Student: Here are the two sequences to keep in view. The target is a bacterial protein of the MaoC family of dehydratases, and the binder is a small 78-residue protein.
Target: MSENTPKTFADIDIGDDIGPVIQTVTSEIVQHYADVVRIGDRRFIDPGVAREKGFTQPIVPGPLSATLLSKLLIDHFPGWRLQTFQVSFRTPVRHGDTLNFWGNVTEKSGDEATHTAAIHCDVIVENQTGDRVIVGTATLGPRGQVSQ
Starting binder, our first reference: MTLWEELKKLVDESFEKSKGAEVEVLSPSEIPDPDADGYLSITRDEDGFVVKINYRLGNLSPEEAIRHAIFIYLRAQA

In silico complex, binder last:
Amino acid sequence: MSENTPKTFADIDIGDDIGPVIQTVTSEIVQHYADVVRIGDRRFIDPGVAREKGFTQPIVPGPLSATLLSKLLIDHFPGWRLQTFQVSFRTPVRHGDTLNFWGNVTEKSGDEATHTAAIHCDVIVENQTGDRVIVGTATLGPRGQVSQ
Amino acid sequence: MTLWEELKKLVDESFEKSKGAEVEVLSPSEIPDPDADGYLSITRDEDGFVVKINYRLGNLSPEEAIRHAIFIYLRAQA
Repeated sequence: MSENTPKTFADIDIGDDIGPVIQTVTSEIVQHYADVVRIGDRRFIDPGVAREKGFTQPIVPGPLSATLLSKLLIDHFPGWRLQTFQVSFRTPVRHGDTLNFWGNVTEKSGDEATHTAAIHCDVIVENQTGDRVIVGTATLGPRGQVSQ
Repeated sequence: MTLWEELKKLVDESFEKSKGAEVEVLSPSEIPDPDADGYLSITRDEDGFVVKINYRLGNLSPEEAIRHAIFIYLRAQA
């Protein structure tokens, strides 16, 4: 993975767009994710269990979609790290859905001199029919933190 | 070893180190967004992270919630 030049606090502006990034979430990705995080709820991988829960197809675990959304932020802000990440899951995502990940910078707070600099973002995930399946907010601070 | 096998190993190792992580399972009335079917909040502090979580479409155990948070955090640092 090549490293981008870190963005400085001064270079980031309120109103900056983040993304968009478009990705299809396949059954293969869901299977791998479920194995990695040891999901016990089989509605994500078993069509029979999904059907019992009222779905014709297995659904994508919300945290998997949230992971792709958080990666959007880190890719956009090299040199920064996620501090807070808060998301609401509004609409189920099915295997094979194509998701659009995007957001914008809403606020800058603190300053680098006191090691309190933070970037605030609104973030959104939309499916192929325009439903906002995830809405949320995040804050990022400079990588390396106030280390000690 | 595949990328996914490496990620699984890292998540398992990080989980063993994160047993001090705080997890709060929210009731449906505690979800800040009344239109949501689920909610996830992760905050990083000096001791690890605090996870608040609810999924109306399925229950997560505290251990599953921590693993989800670790995976999100690991991917956000890559």
What does the binder sit on?

Tutor: On the target, it covers one helix from about Ile29 to Val37, a second from Pro63 to Ile74, and a strand from Arg81 to Phe89. The surface is mostly greasy, with charges around it: Asp35, Arg38, Lys71, Arg81, Arg90 and Arg143. The binder brings two helices and a strand, residues 37 to 44, which pairs backbone to backbone with the target's strand. Everything here, structures and binding effects alike, is computed; it is plausible, but nothing has been measured.

Student: Trial 1 pairs Asp33 to Ser with Leu57 to Asn, both in binder loops. Assuming this variant were built, would it beat the reference at binding the target?

Tutor: Probably not; the two are predicted to be even, so the reference stays. Asp33 forms a salt bridge with the target's Arg90 and a hydrogen bond to its Ser88, and Ser33 hardly reaches either. Leu57 gives up its contact with the target's Phe55 and a backbone hydrogen bond to Arg43. In the model, the binder's Asp35 picks up a salt bridge with Arg90, which may make up for the lost charge pairing.

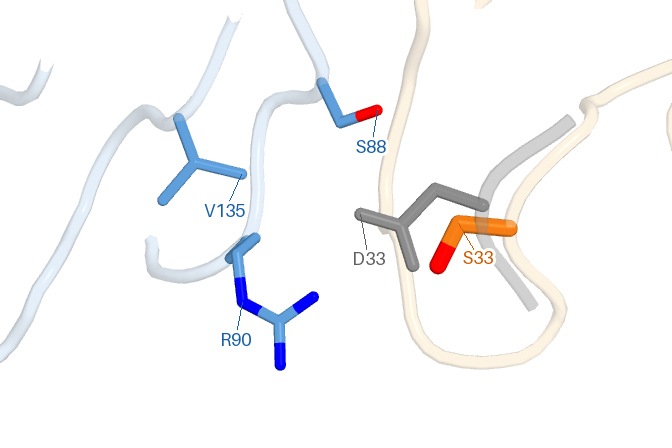
Asp33 to Ser near the target's Ser88, Arg90 and Val135, with the old side chain in gray, the new one in orange and the target's residues in blue. The close-ups each come from a single predicted structure, whose polar contacts are dashed; the text counts only contacts that most of the models share.

Student: Trial 2 changes Tyr55 to Phe, on a binder strand, and His68 to Ala, on its second helix. Is the pair likely to be harmful to binding?

Tutor: Yes, likely harmful, so the reference is unchanged. His68 hydrogen-bonds to the target's Tyr33 and nestles among Tyr33, Val37, Ile39 and Pro63; Ala68 keeps only Pro63. Position 55 loses its hold on Pro63 and Phe89, and Lys8 loses its salt bridge with the target's Asp35. The small, nonpolar Ala cannot replace what His68 does, which may be part of the reason, but the trial doesn't separate the two replacements.

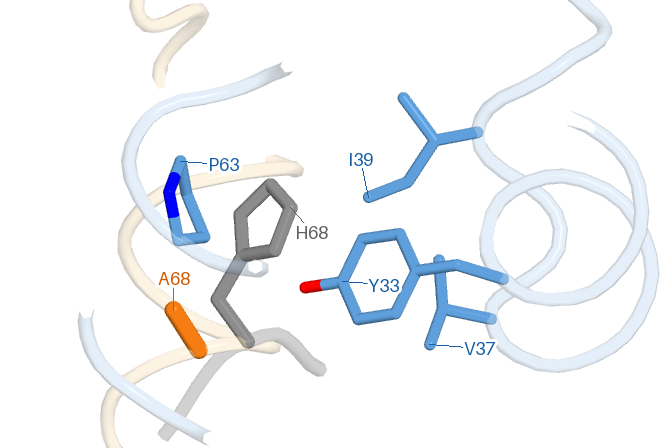
His68 to Ala beside the target's Tyr33, Val37, Ile39 and Pro63.

Student: Trial 3 is Asp33 to Gln plus Leu40 to Tyr, the second in the middle of the pairing strand. In what direction, if any, would that move binding to the target?

Tutor: Downward, by prediction, and the reference holds. Gln33 keeps a hydrogen bond to the target's Arg90 but, being neutral, not the salt bridge. Tyr40 still pairs with Val87 and still rests on Phe89. Elsewhere, Trp4 loses Ile29, Ala36 loses Ser88 and Ile72 loses Phe85. These scattered losses fit a weaker interface, but they don't show which replacement causes them.

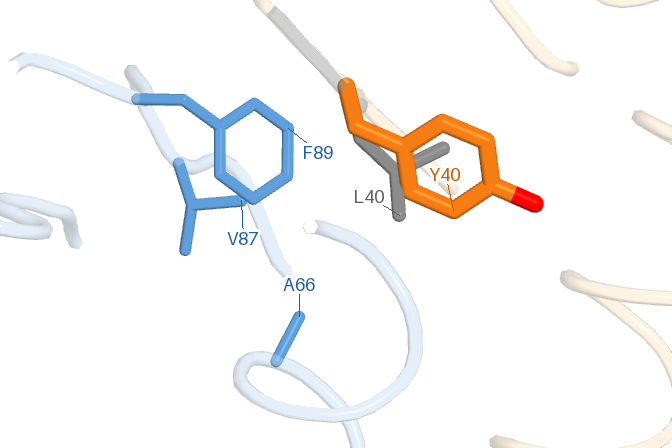
Leu40 to Tyr next to the target's Ala66, Val87 and Phe89.

Student: Trial 4 is a single replacement, Gly38 to Ala, also on the pairing strand. I only have budget for variants that improve binding. Does it qualify?

Tutor: It doesn't; predicted binding is flat, and the reference stays. Gly38 pairs through its backbone with the target's Phe89. Ala38 keeps that pairing and lays its methyl group against the Phe89 ring. So small an addition probably matters little either way.

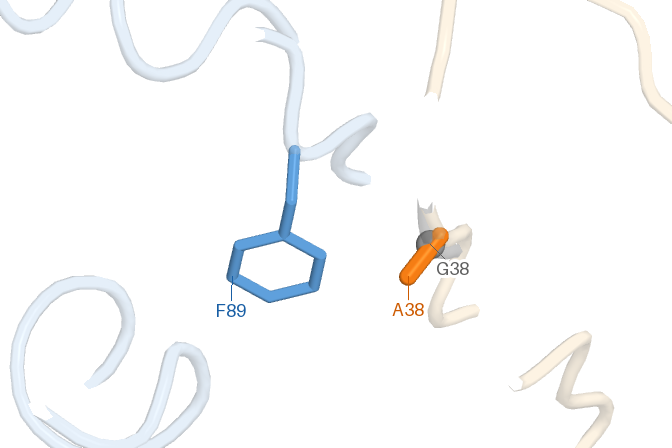
Gly38 to Ala at the target's Phe89.

Student: Trial 5 takes Leu40 to Asp and Arg67 to Trp, on the second helix. Would this variant bind the target better or worse than the reference?

Tutor: Far worse than the reference, according to the prediction, so nothing is carried forward. Leu40 sits against the target's Phe89, and Arg67 lies along Val37 and Arg38. With both replaced, the model no longer settles on a reliable way of docking, so there are no new contacts to read. A charged Asp is a poor match for a greasy ring, which may contribute; the part played by Trp67 can't be told apart.

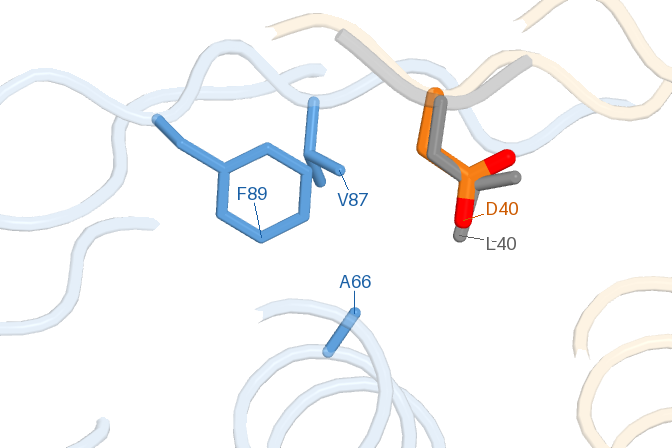
Leu40 to Asp near the target's Ala66, Val87 and Phe89.

Student: Trial 6 is Leu57 to Val alone. Assuming it were built, would it beat the reference at binding the target?

Tutor: Probably not; they are expected to be even, and the reference stays. Leu57 touches the target's Phe55 and makes a backbone hydrogen bond to Arg43. Val57 makes no lasting contact with the target, yet the prediction doesn't suffer. The contacts at this loop position seem to be worth little.

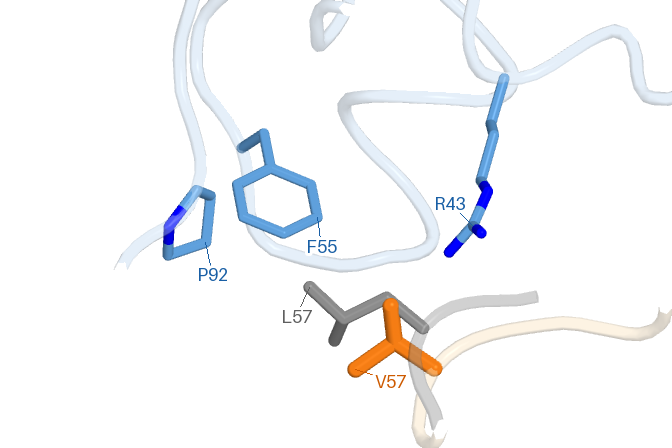
Leu57 to Val near the target's Arg43, Phe55 and Pro92.

Student: Trial 7 replaces two neighbours on the second helix, Arg67 to Tyr and His68 to Met. Is that likely to be harmful to binding?

Tutor: Yes, likely harmful; the reference remains. Tyr67 only grazes the target's Val37. Met68 reaches Pro63 and Ala66 but loses Tyr33, including the hydrogen bond, along with Val37 and Ile39. Further off, Lys8 loses its salt bridge with Asp35, and Glu64 its hydrogen bond to the backbone of Gly40. Met is greasy enough for this surface but can't form His68's hydrogen bond, one plausible reason for the drop.

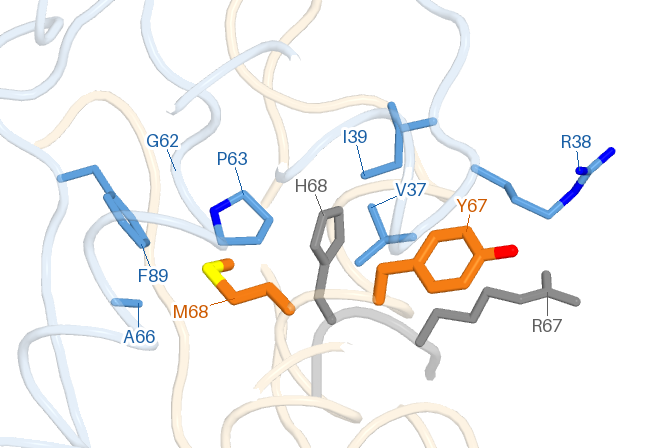
Arg67 to Tyr and His68 to Met, with the target's Val37, Arg38, Ile39, Gly62, Pro63, Ala66 and Phe89.

Student: Trial 8 is Lys8 to Phe, on the first helix, with Arg67 to Ile. In what direction, if any, would it move binding to the target?

Tutor: Downward, the model says, and the reference is kept. Lys8 forms a salt bridge with the target's Asp35 and leans on Val36, although Arg38, of like charge, is close. Phe8 barely meets Val36 and has no charge to offer Asp35. Ile67 still covers Val37. Trp4 also shifts, losing His32 and Val36. The lost salt bridge is a likely factor, though not an isolated one.

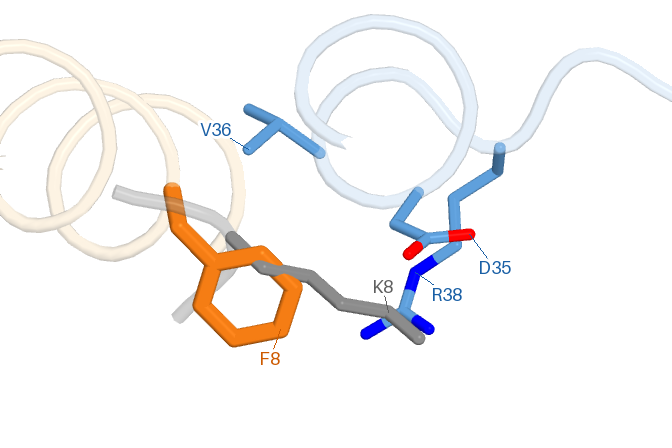
Lys8 to Phe beside the target's Asp35, Val36 and Arg38.

Student: Trial 9 is Leu7 to Thr, also on the first helix. I can only pay for improvements. Does it qualify?

Tutor: It doesn't; binding is predicted to stay flat, so the reference is the same. Leu7 has only a glancing contact with the target's Val36, and so does Thr7. With so little at stake there, an even result is no surprise.

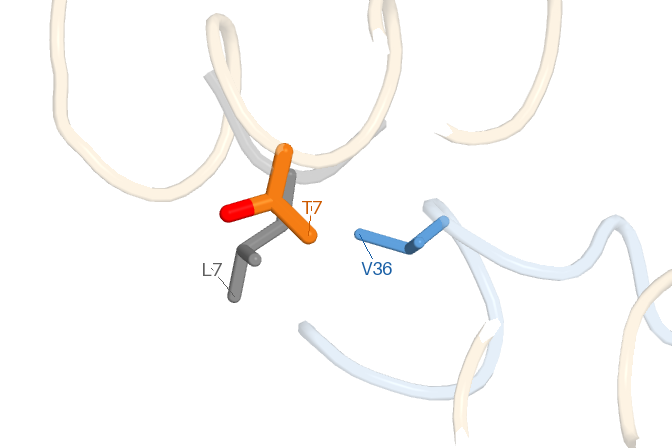
Leu7 to Thr near the target's Val36.

Student: Trial 10 joins Asp37 to Glu, at the start of the pairing strand, with Tyr55 to Ser. Would this variant bind the target better or worse than the reference?

Tutor: Better than the reference, by prediction, so both replacements are carried forward. Glu37 keeps the backbone pairing with the target's Phe89 and the same negative charge. Ser55 drops Tyr55's contacts with Pro63 and Phe89, and Trp4 loses Ile29. On paper that is a net loss of contact, so the contacts don't explain the gain, and the credit can't be split.

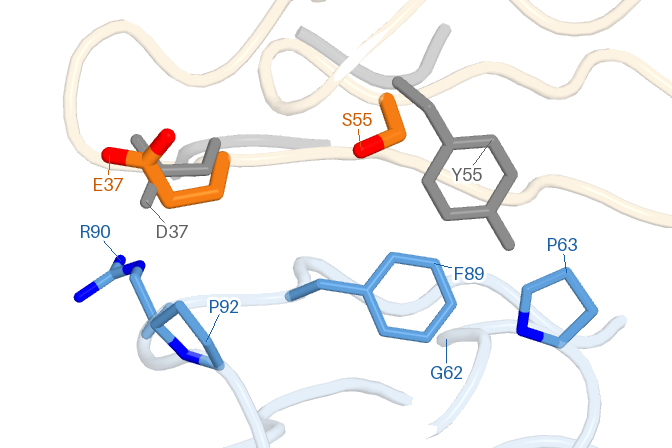
Asp37 to Glu and Tyr55 to Ser, with the target's Gly62, Pro63, Phe89, Arg90 and Pro92.

Student: Trial 11 builds on that with Arg44 to Tyr, at the end of the pairing strand, and Arg75 to Tyr, late in the second helix. Assuming it were built, would it beat the reference at binding the target?

Tutor: Most likely, yes, and it becomes the new reference. Arg44 pairs with the target's Gln83 but sits close to Arg81, and Arg75 sits close to Lys71: like charges in both places. Tyr44 keeps the pairing, covers Leu82 and gains a backbone hydrogen bond to Arg81. Tyr75 spreads over Thr67, Leu68 and Lys71. Trading repelling charges for aromatic contact probably helps, though the two replacements are tested only together.

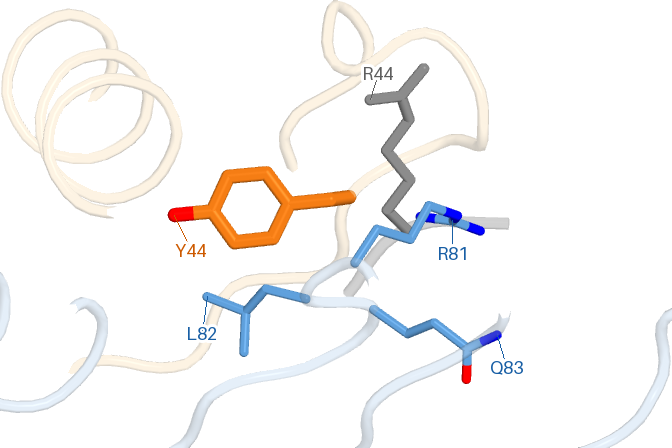
Arg44 to Tyr at the target's Arg81, Leu82 and Gln83.

Student: Trial 12 puts more Tyr on the second helix: Ile72 to Tyr and Ala76 to Tyr. Is that likely to be harmful to binding?

Tutor: Yes, likely very harmful, and the reference stays. Ile72 sits against the target's Thr67 and Phe85 and has a backbone hydrogen bond to Ser70; Tyr72 loses Phe85 and that hydrogen bond, while touching Ser70 and Leu82. Ala76 fits against Ser70, Lys71 and Ile74; Tyr76 keeps only Lys71 of these and adds Thr67. Neighbouring Tyr73 and Tyr75 lose contacts too. Two much larger side chains may simply not fit here.

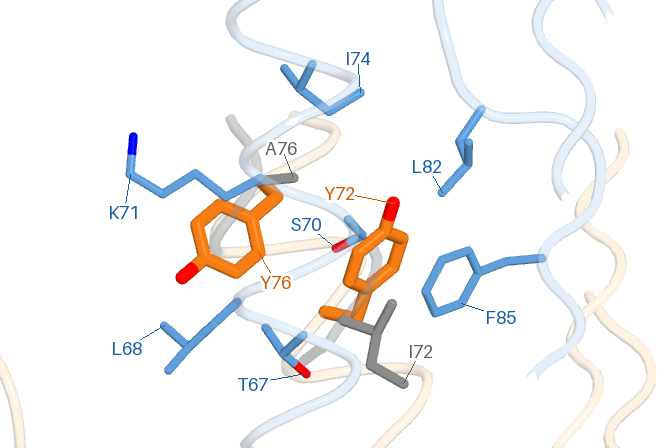
Ile72 to Tyr and Ala76 to Tyr, with the target's Thr67, Leu68, Ser70, Lys71, Ile74, Leu82 and Phe85.

Student: Trial 13 revisits two positions: Tyr44 to Gln and Tyr75 to Ile. In what direction, if any, would this move binding to the target?

Tutor: Downward, by prediction, so both Tyr residues stay in the reference. Gln44 hardly touches the target's Gln83, and both the cover over Leu82 and the backbone hydrogen bond to Arg81 are gone. Ile75 keeps Thr67 and Lys71 but loses Leu68. Losing the aromatic ring at 44 looks like the larger change, but that is an inference from a joint trial.

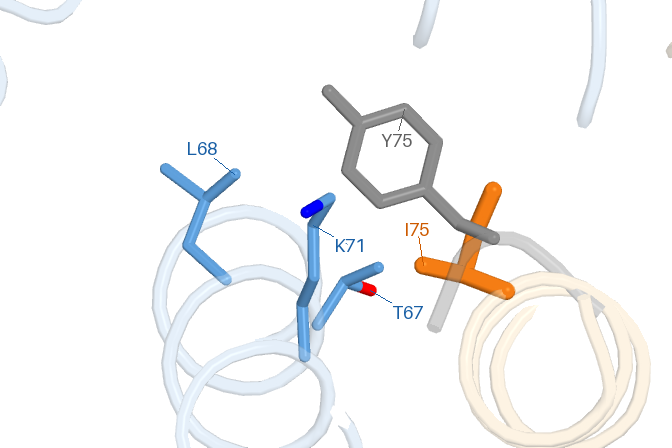
Tyr75 to Ile against the target's Thr67, Leu68 and Lys71.

Student: Trial 14 is Lys8 to Arg with Gln77 to Phe, near the end of the second helix. Only improvements fit my budget. Does it qualify?

Tutor: It doesn't; binding is predicted to go down, and the reference is unchanged. Arg8 keeps the positive charge and the contact with the target's Val36, yet in the model it no longer engages Asp35. Phe77 trades Arg143 for Leu82. The missing salt bridge may matter, but with two replacements the cause stays open.

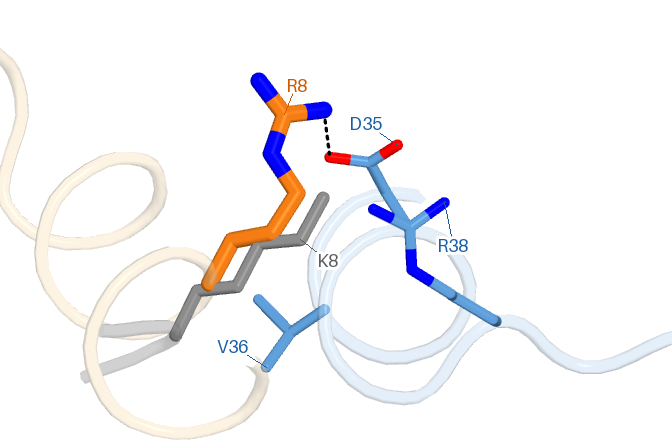
Lys8 to Arg beside the target's Asp35, Val36 and Arg38.

Student: Trial 15 changes both ends of the pairing strand, Glu37 to Tyr and Tyr44 to Phe. Would it bind the target better or worse than the reference?

Tutor: Worse than the reference, the prediction says, so neither is kept. Tyr37 still pairs with the target's Phe89 and adds contact with Phe89, Arg90, Thr91 and Pro92. Phe44 still covers Leu82 and pairs with Gln83, but the backbone hydrogen bond to Arg81 disappears. Leu57 and His68 each lose a contact as well. The extra contact at 37 brings no predicted benefit, and the contacts don't clearly say why.

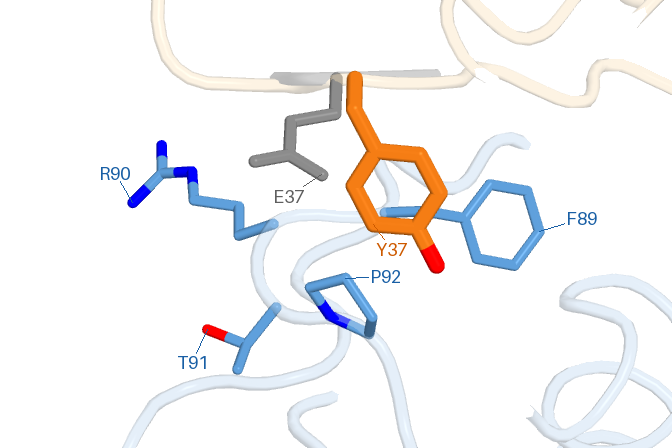
Glu37 to Tyr near the target's Phe89, Arg90, Thr91 and Pro92.

Student: Trial 16 is Lys8 to Asp, a reversal of charge, with Leu57 to Glu. Assuming it were built, would it beat the reference at binding the target?

Tutor: Probably not; they are predicted to be even, and the reference stays. Lys8 pairs with the target's Asp35, whereas Asp8 pairs with Arg38 instead. Glu57 gives up Phe89 but forms a salt bridge with Arg43. One charge pairing replaces another at position 8, which may be why little changes overall.

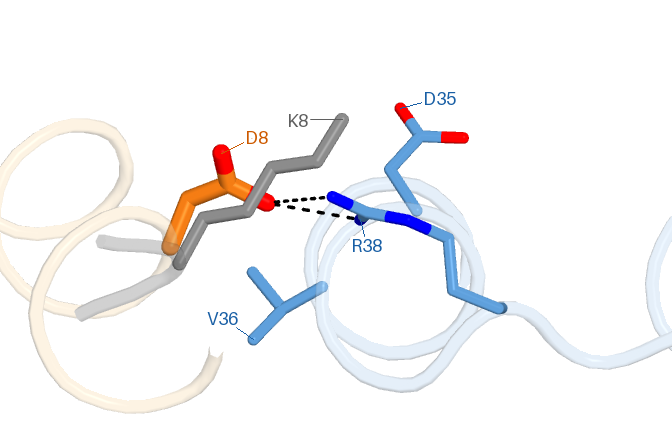
Lys8 to Asp beside the target's Asp35, Val36 and Arg38.

Student: Trial 17 is Asn59 to Thr, in a loop, and Ala78 to Thr, at the very end of the chain. Is it likely to be harmful to binding?

Tutor: No, likely neutral, and the reference is kept. Asn59 has no lasting contact with the target, and Thr59 only brushes Asp41. Residue 78 makes a backbone hydrogen bond to Lys71 whether it is Ala or Thr. Neither replacement alters much that holds the partners together.

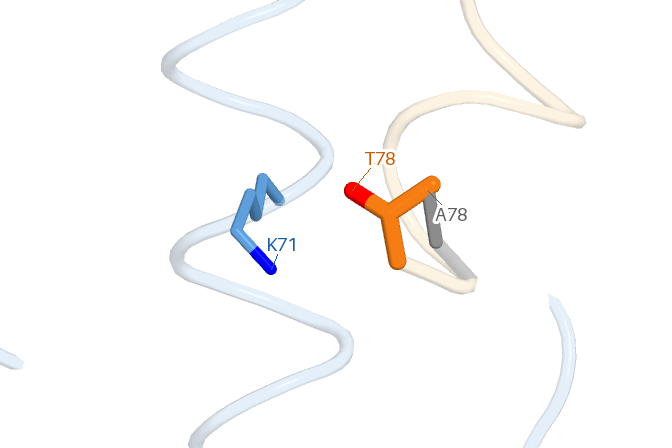
Ala78 to Thr at the target's Lys71.

Student: Trial 18 is Asp35 to Asn, in the binder loop just before the pairing strand. In what direction, if any, would it move binding to the target?

Tutor: Upward, by prediction, and it becomes the new reference. Both Asp35 and Asn35 lie against the target's Arg90. Nothing is gained in the listed contacts, and His68 and Tyr75 lose one each, with Val37 and Leu68. Removing a negative charge next to an Arg would not normally be expected to help, so the reason remains unclear.

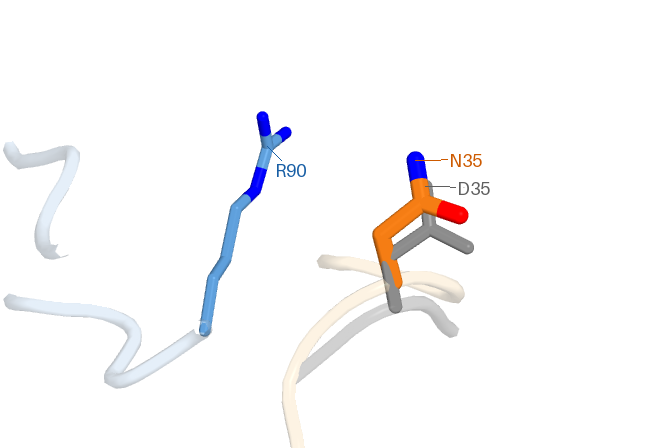
Asp35 to Asn at the target's Arg90.

Student: So which design comes out on top?

Tutor: The one from trial 18, the last. It carries five replacements: Asp35 to Asn, Asp37 to Glu, Arg44 to Tyr, Tyr55 to Ser and Arg75 to Tyr. It is predicted to bind far better than the starting design, and its modelled interface is confident.
Final binder: MTLWEELKKLVDESFEKSKGAEVEVLSPSEIPDPNAEGYLSITYDEDGFVVKINSRLGNLSPEEAIRHAIFIYLYAQA

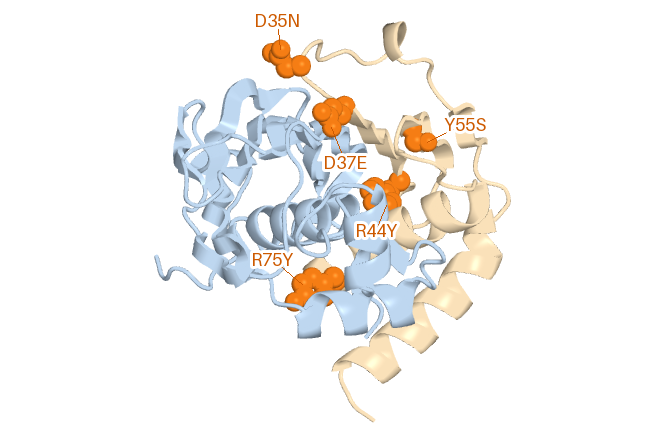
The whole final complex, with the target in pale blue, the binder in pale orange and the side chains that differ from the start as orange spheres.

Student: What does this target want from a binder, then?

Tutor: The predictions favor a strand that pairs with the target's Phe85 to Phe89, flanked by helices that cover its greasy patches. On that strand, keep Leu40 against Phe89; both replacements there came out lower, far lower with Asp, though each had a partner. At 44, favor Tyr over Arg, Gln or Phe, which keeps an aromatic ring on Leu82 and avoids a positive charge beside Arg81.

On the second helix, keep His68, which offers both a hydrogen bond to Tyr33 and contact with its neighbours; Ala and Met both came with losses. Keep Ile72 and the small Ala76, since Tyr at both together is predicted to be very costly. At 75, Tyr looks better than Arg near Lys71, and better than Ile. Arg67 is best left alone for now: Trp, Tyr and Ile all appeared in weaker variants, never by themselves.

On the first helix, position 8 seems to want a charge that finds a partner. Lys with Asp35 and Asp with Arg38 come out level, while Phe and Arg, which make no salt bridge in the models, sit in weaker variants.

Student: And where is there freedom?

Tutor: Position 57 tolerates Val by itself, and Asn or Glu in pairs; Leu7 to Thr and Gly38 to Ala also change little. Avoid a buried charge against Phe89, bulk where Ile72 and Ala76 fit, and positive charges facing Arg81 or Lys71. Don't just count contacts, either: Ser55 and Asn35 arrive with predicted gains that the contacts don't explain, and Tyr37 adds contacts in a variant that is predicted to be worse.